Side-chain changes in a minibinder against a Pseudomonas Asp/Glu/hydantoin racemase

The target is an Asp/Glu/hydantoin racemase from Pseudomonas, possibly a single domain of it.

Target sequence: MLGIGEAAMHAASMLSVRYSILTSLPRSIHIIERNIHSYGLQRRCANIHAADIPVLELERDPAHYLRLRALGLQILRDDRSECLVMGCAGMSQWAQRLQEDLGVPVVDGVQVALKWVESLVQLRLGSSKSLSYAWPLGKVV

Starting binder sequence: DLDDLLAILIRSLVAQLGDGDIESYADAAHALERILRDYGGSMSPKLRRFAERELRRMRRYIRRNS

The predicted pose of the binder on its target:
């Protein structure tokens, strides 16, 4: 099934041998852990971290960006990761800015999923039941 | 085609909504807002109406529970 989180983790696995995930709330960590194992993408994931800021609060105050940047720097140092994945769509809007500031790839799962949709159309690859577990570049041959 | 693949993506957002989980609704709403912003003009009218209806449902849930 085509999903935003799955797309992000595939992209991170293509871009790096070690990535970390930053999400909004601690309770999301268990959900992301379960999902990453179901995708089979846990091998290159060093850790999953939470900012402990609800998505709605992130939207209200752009000053949270500075806290996210500081946390991203700390995560990359602690995990020795080469890539950061935004663990929720509410943070993915800052992925480009974070990438510029952190100096590593920062994956925007919404953008990746949409660009992969465009790529599939350009390659004349339609949706199929046989693609239930895979993206065209990662899981289906 | 583009409509079919976007529909799969939007349905995956809807499927991730958790009863009593405002965070899942806020996250899904943010993703769907961006999909509509960037691709709404490329959607069929039927898919766009579905996406817009789902976004309104997510926003209503958030207002009720925040």
């Amino acid at each position: 099934m085509l999903g935003i989180g799955e797309a992000a983790m595939h992209a991170a696995s293509m871009l790096s041998v070690r990535y970390s995930i930053l999400t909004s709330l601690p309770r999301s960590i268990h959900i992301i852990e379960r999902n990453i194992h179901s995708y089979g993408l846990q091998r290159r994931c060093a850790n999953i971290h939470a900012a402990d800021i609800p998505v709605l609060e992130l939207e209200r105050d752009p000053a949270h960006y500075l806290r996210l940047r500081a946390l991203g720097l700390q995560i990359l140092r602690d995990d020795r990761s080469e890539c950061l994945v935004m663990g929720c769509a509410g943070m993915s809007q800052w992925a480009q800015r974070l990438q510029e500031d952190l100096g590593v790839p920062v994956v925007d799962g919404v953008q990746v999923a949409l660009k992969w949709v465009e790529s599939l159309v350009q390659l004349r690859l339609g949706s199929s039941k046989s693609l239930s577990y895979a993206w065209p570049l990662g899981k289906v041959v | 085609d583009l409509d079919d693949l976007l529909a799969i993506l939007i349905r995956s957002l809807v499927a991730q909504l958790g009863d009593g989980d405002i965070e899942s609704y806020a996250d899904a709403a943010h993703a769907l807002e961006r999909i509509l912003r960037d691709y709404g003009g490329s959607m069929s009218p039927k898919l766009r109406r579905f996406a817009e209806r789902e976004l309104r449902r997510m926003r209503r849930y958030i207002r009720r529970n925040s």

All structures and binding effects here are computed rather than measured, and they may be mistaken.

1. The binder variant I22M/E23Q is predicted to weaken binding relative to the starting design. In the binder's second helix, M22 rests against target L56, which I22 only grazes. Q23 keeps the hydrogen bonds that E23 makes to target S24 and the V55 backbone, but gives up its negative charge and its contact with P54. This variant alone cannot show which change is responsible.

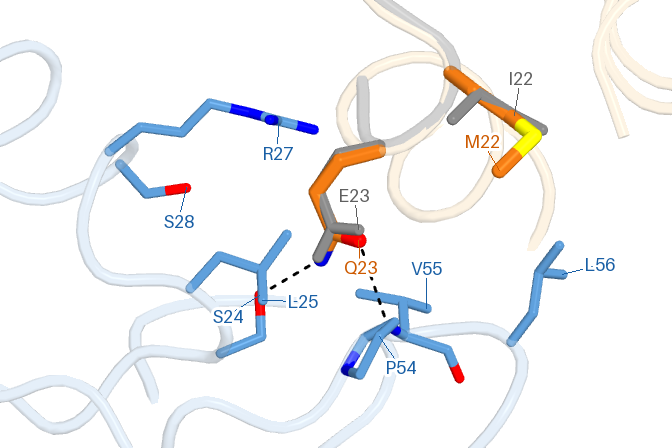
I22M/E23Q near target S24, L25, P54, V55 and L56, with old side chains in gray, new ones in orange and target residues in blue. Dashes in these pictures mark polar contacts in a single prediction; only those that persist from model to model count as bonds in the text.

2. I22M by itself scores about level with the starting design, which remains the best design so far. This time the methionine makes no lasting contact with the target. Its neutrality points to E23Q as the likely liability in variant 1, and suggests that position 23 needs more than hydrogen bonds.

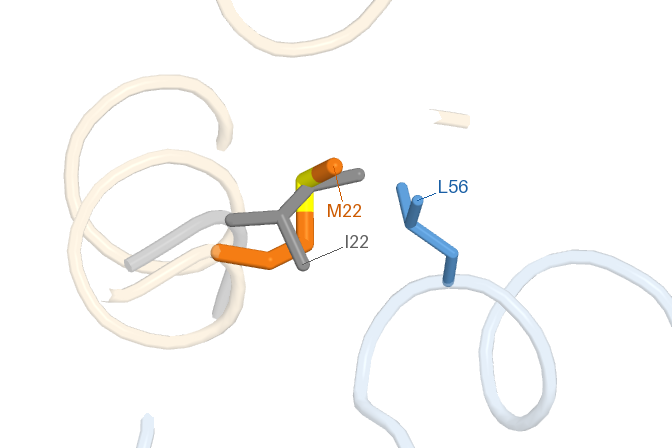
I22M beside target L56.

3. L5G/E23L is expected to reduce affinity. In the first helix, L5 lies against target V117 and L120, whereas glycine hardly reaches V117. L23 touches target L25, but its hydrocarbon side chain cannot form the hydrogen bonds of glutamate. Binder L2, L6 and I62 also lose contacts. Either change could account for the result.

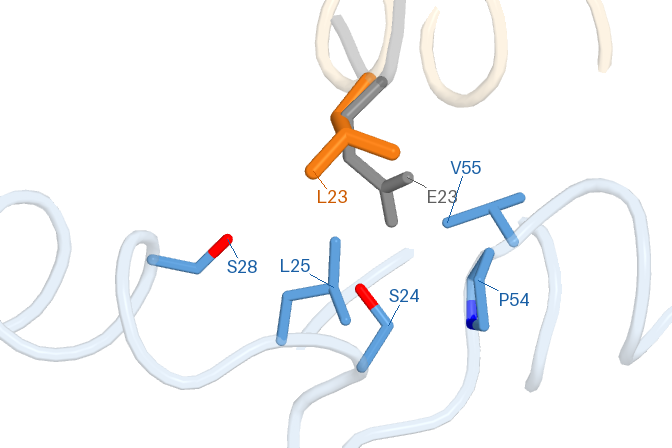
E23L with target S24, L25, P54 and V55.

4. H30W leaves predicted affinity essentially unchanged. From the second helix, H30 hydrogen-bonds to target E59, Q93 and the A89 backbone. Tryptophan retains the backbone bond and lies across E59, A89, G90 and Q93. Either the added packing offsets the lost bonds, or those bonds contribute little.

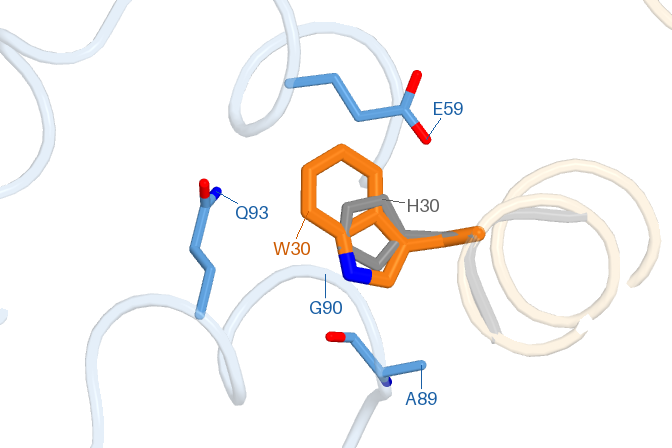
H30W with target E59, A89, G90 and Q93.

5. L13Y is disfavored by the calculation. Both leucine and tyrosine at this first-helix position pack against target I4, so the contacts do not explain the loss. A rigid ring with a polar hydroxyl may suit this hydrophobic spot less well than leucine.

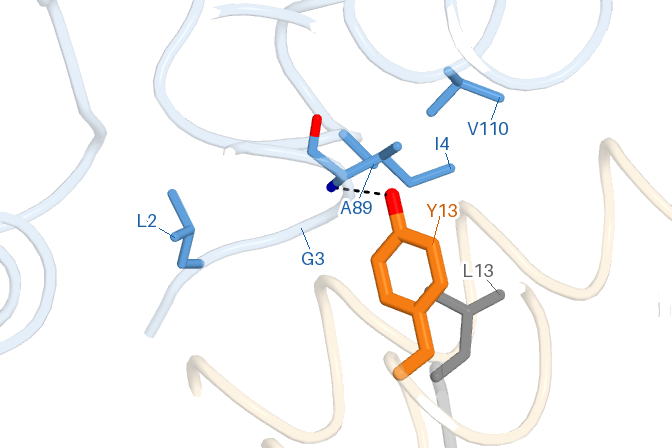
L13Y near target L2, G3, I4, A89 and V110.

6. D27A has no appreciable effect on predicted binding. D27, in the second helix, sits against target C88 and A89 and hydrogen-bonds to the backbone of A89 and G90. Alanine only brushes these residues, and binder H30 loses its bonds to E59 and A89. This polar network may gain little on balance, since burying polar groups costs them their bonds to water.

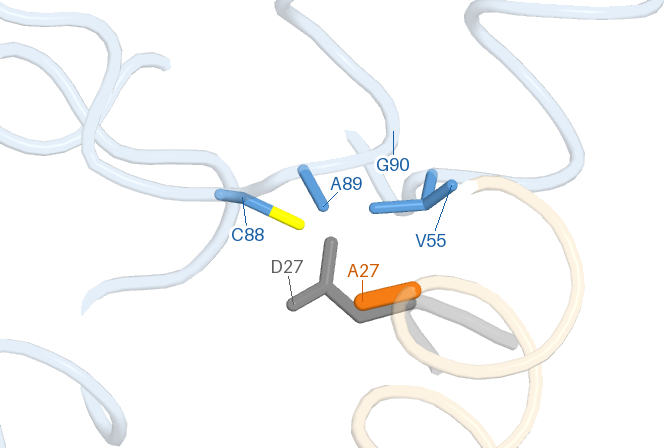
D27A with target C88, A89 and G90.

7. E23R is predicted to weaken binding severely. The binder can no longer be placed on the target with confidence, so no new contacts can be described. Arginine is longer than glutamate and opposite in charge. It probably fits poorly where E23 accepts hydrogen bonds from target S24 and V55, and it may be repelled by target R27 nearby.

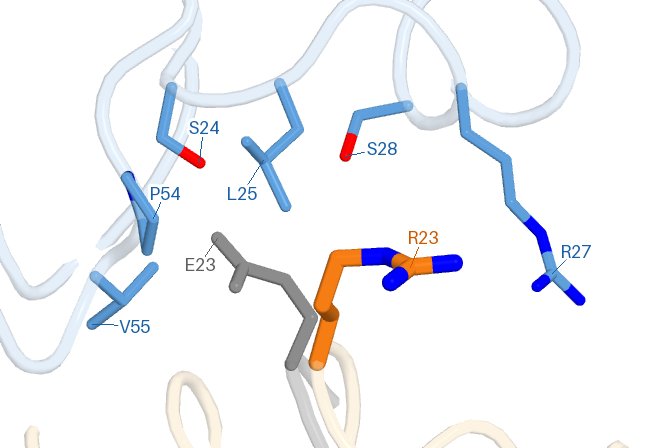
E23R in the region of target S24, L25, R27 and V55.

8. A26S/Y39I scores on a par with the best design so far. Both positions lie in the second helix. Serine is small enough to keep alanine's contacts with target V55 and L56. I39 still touches target E118, but lacks tyrosine's hydrogen bond to it and its packing against L114. Binder E33 also comes close to the like-charged target E59. The pair is tolerated, although the separate effects are unknown.

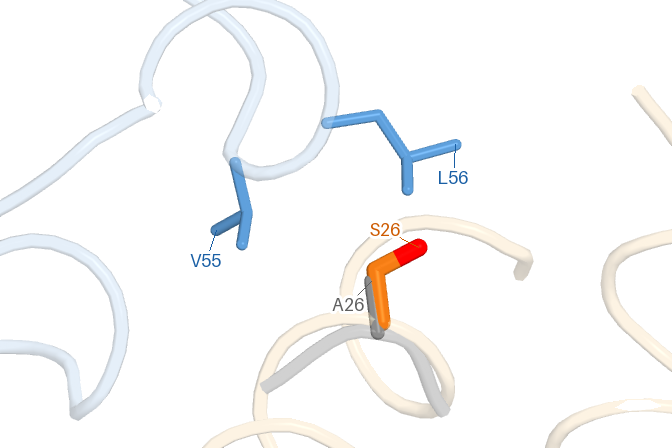
A26S beside target V55 and L56.

9. The calculation is indifferent to S12V. Valine preserves this first-helix position's contact with target M1 but, having no hydroxyl, loses serine's hydrogen bond to the backbone of target L2. That bond appears dispensable.

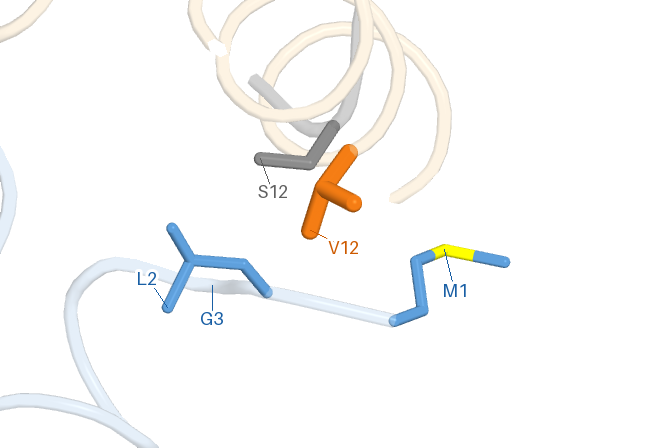
S12V with target M1, L2 and G3.

10. With L2F, predicted affinity stays about the same. Near the start of the first helix, binder L2 touches target V121. Phenylalanine reaches V117 as well, and binder L5 gains a contact with G126. The hydrophobic patch accepts a ring here without evidently rewarding it.

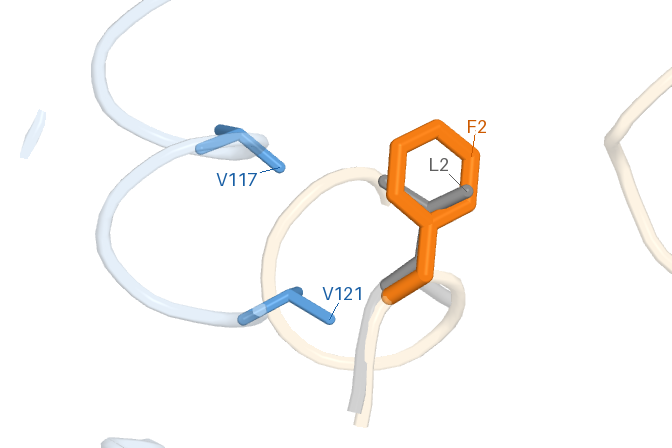
L2F against target V117 and V121.

11. D1L/E23V scores below the best design so far. At the binder's N-terminus, L1 packs against target V121, R124 and L125, where aspartate makes only glancing contacts. V23 touches target L25 and R27 but loses the hydrogen bonds to S24 and V55, while binder A26 and H30 also lose contacts. Given the earlier results at position 23, removing the carboxylate is the likelier cause, though the changes are not separated.

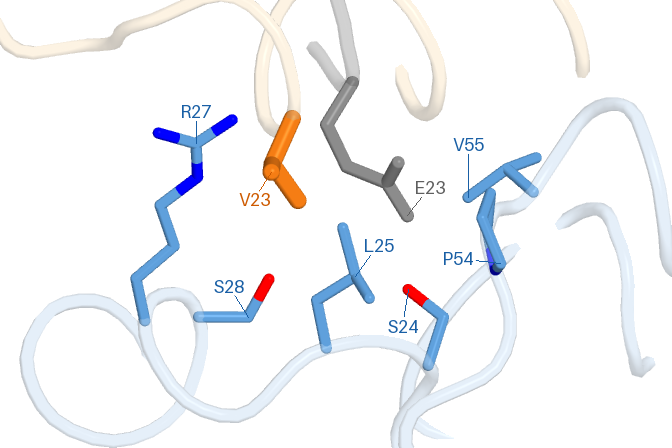
E23V with target S24, L25, R27 and V55.

12. L5F is expected neither to enhance nor to reduce affinity. Phenylalanine keeps leucine's contacts with target V117 and L120 and extends to V121, L125, G126 and S127, while binder L6 loses touch with V117. A wider footprint need not mean stronger predicted binding.

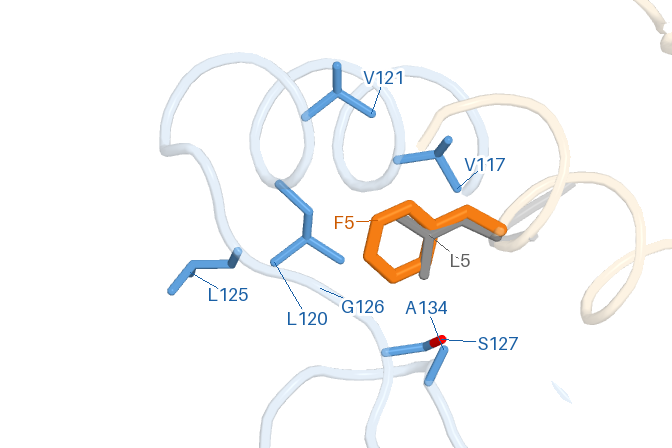
L5F among target V117, L120, V121, L125, G126 and S127.

13. L5I is expected to reduce affinity. Isoleucine meets the same target residues as leucine, V117 and L120, so the contacts offer no explanation. Unlike leucine and phenylalanine, it branches at the beta carbon, which may suit the helix or the local packing less well.

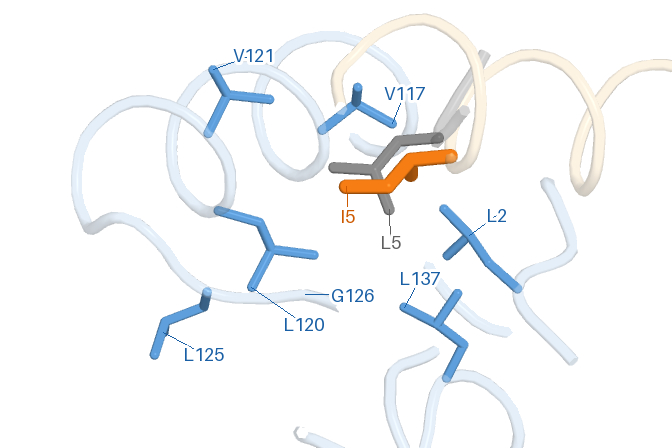
L5I beside target V117 and L120.

14. E23D is predicted to strengthen binding and gives the new best design so far. Aspartate keeps the hydrogen bonds to target S24 and the V55 backbone and the packing against L25 and V55, giving up the contact with P54. Glutamine shows the same pattern in variant 1, so contacts alone do not explain the gain. The site seems to prefer a negative charge, and a shorter side chain may hold it in place with less loss of flexibility. D23 is carried forward.

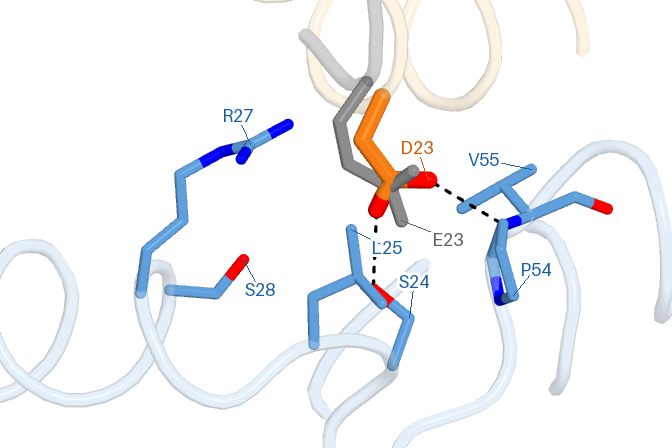
E23D with target S24, L25, R27, P54 and V55.

15. Added to the D23 design, L2M/I8Q is favored by the calculation. Binder M2 reaches target V117 in addition to V121. Further along the first helix, I8 only skims target M1, L2 and S127, whereas the amide of Q8 hydrogen-bonds to S127. Binder L9 also picks up packing against target L114. Flexible hydrophobic packing and a new polar contact could both help, and neither is tested alone. Both changes enter the best design so far.

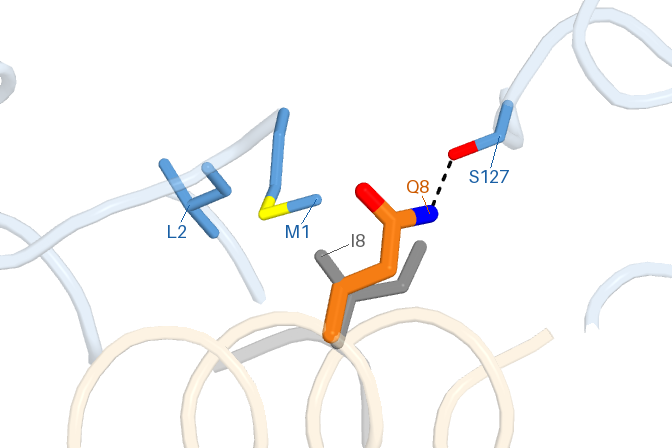
I8Q with target M1, L2 and S127.

16. K46R scores about the same as the best design so far and is not kept. Neither lysine nor arginine at this third-helix position holds a steady contact with the target, and the positive charge is conserved, so little effect is to be expected.

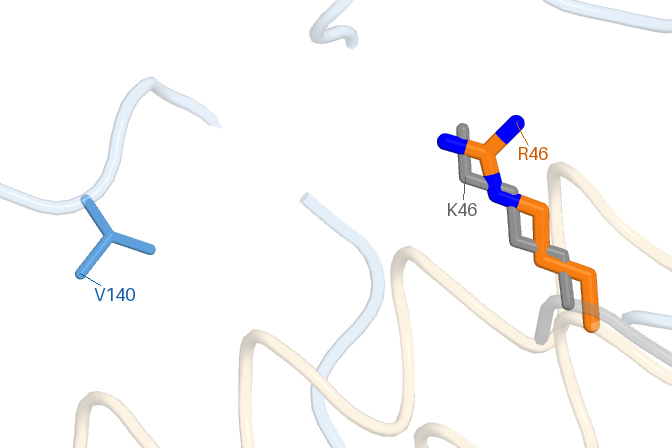
K46R with target V140.

17. H30V is expected to enhance affinity and is kept. Histidine's hydrogen bonds to target E59 and the A89 backbone disappear, as does its contact with G90, and valine simply packs against E59 and A89. The gain is not evident from the contacts. Together with the neutral H30W, it suggests that histidine's bonds to E59 are worth little, and that a compact nonpolar group may be cheaper to bury here.

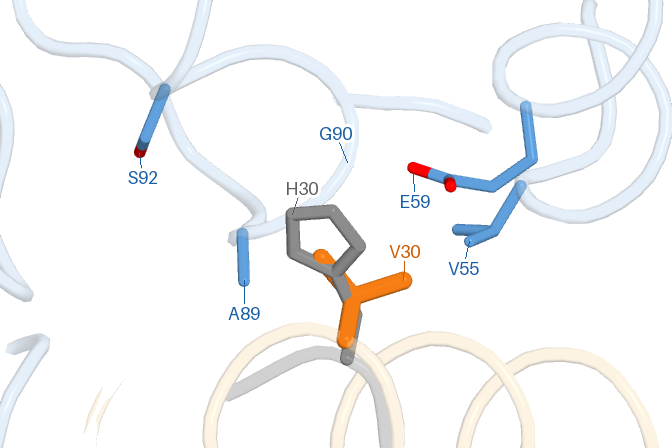
H30V with target V55, E59, A89 and G90.

The best design overall carries L2M/I8Q/E23D/H30V. It scores far above the starting design, and its interface is predicted with confidence.

Final binder sequence: DMDDLLAQLIRSLVAQLGDGDIDSYADAAVALERILRDYGGSMSPKLRRFAERELRRMRRYIRRNS

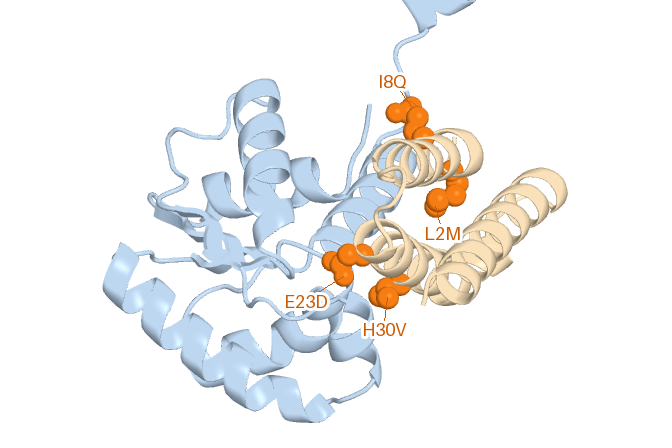
The final complex, with the target in pale blue, the binder in pale orange and the side chains that differ from the start as orange spheres.

The predictions favor a binder that combines hydrophobic packing from its first helix with a well-placed carboxylate on its second. Binder position 23 gives the clearest signal: aspartate, hydrogen-bonded to target S24 and the V55 backbone, is preferred to glutamate. Arginine is strongly disfavored, and every variant with an uncharged residue there scores lower, although each carries a second change.

In the first helix, binder M2, L5 and L6 cover the target patch formed by V117, L120 and V121, while L9 meets target L2, G3, A113 and L114, and L13 meets I4. The calculation favors leucine or phenylalanine over isoleucine at position 5, and leucine over tyrosine at 13. Methionine at 2 and glutamine at 8, which bonds to target S127 and the L2 backbone, are favored as a pair.

In the second helix, the predictions favor a compact nonpolar valine at 30, against target E59 and A89, and accept a small residue at 26, against V55 and L56. Binder R34 forms a salt bridge with target D108, and I35 packs against L114, though neither is tested by a change. The hydrogen bonds of binder S12, D27 and Y39 appear replaceable, and extra aromatic bulk at 2, 5 or 30 brings no predicted gain.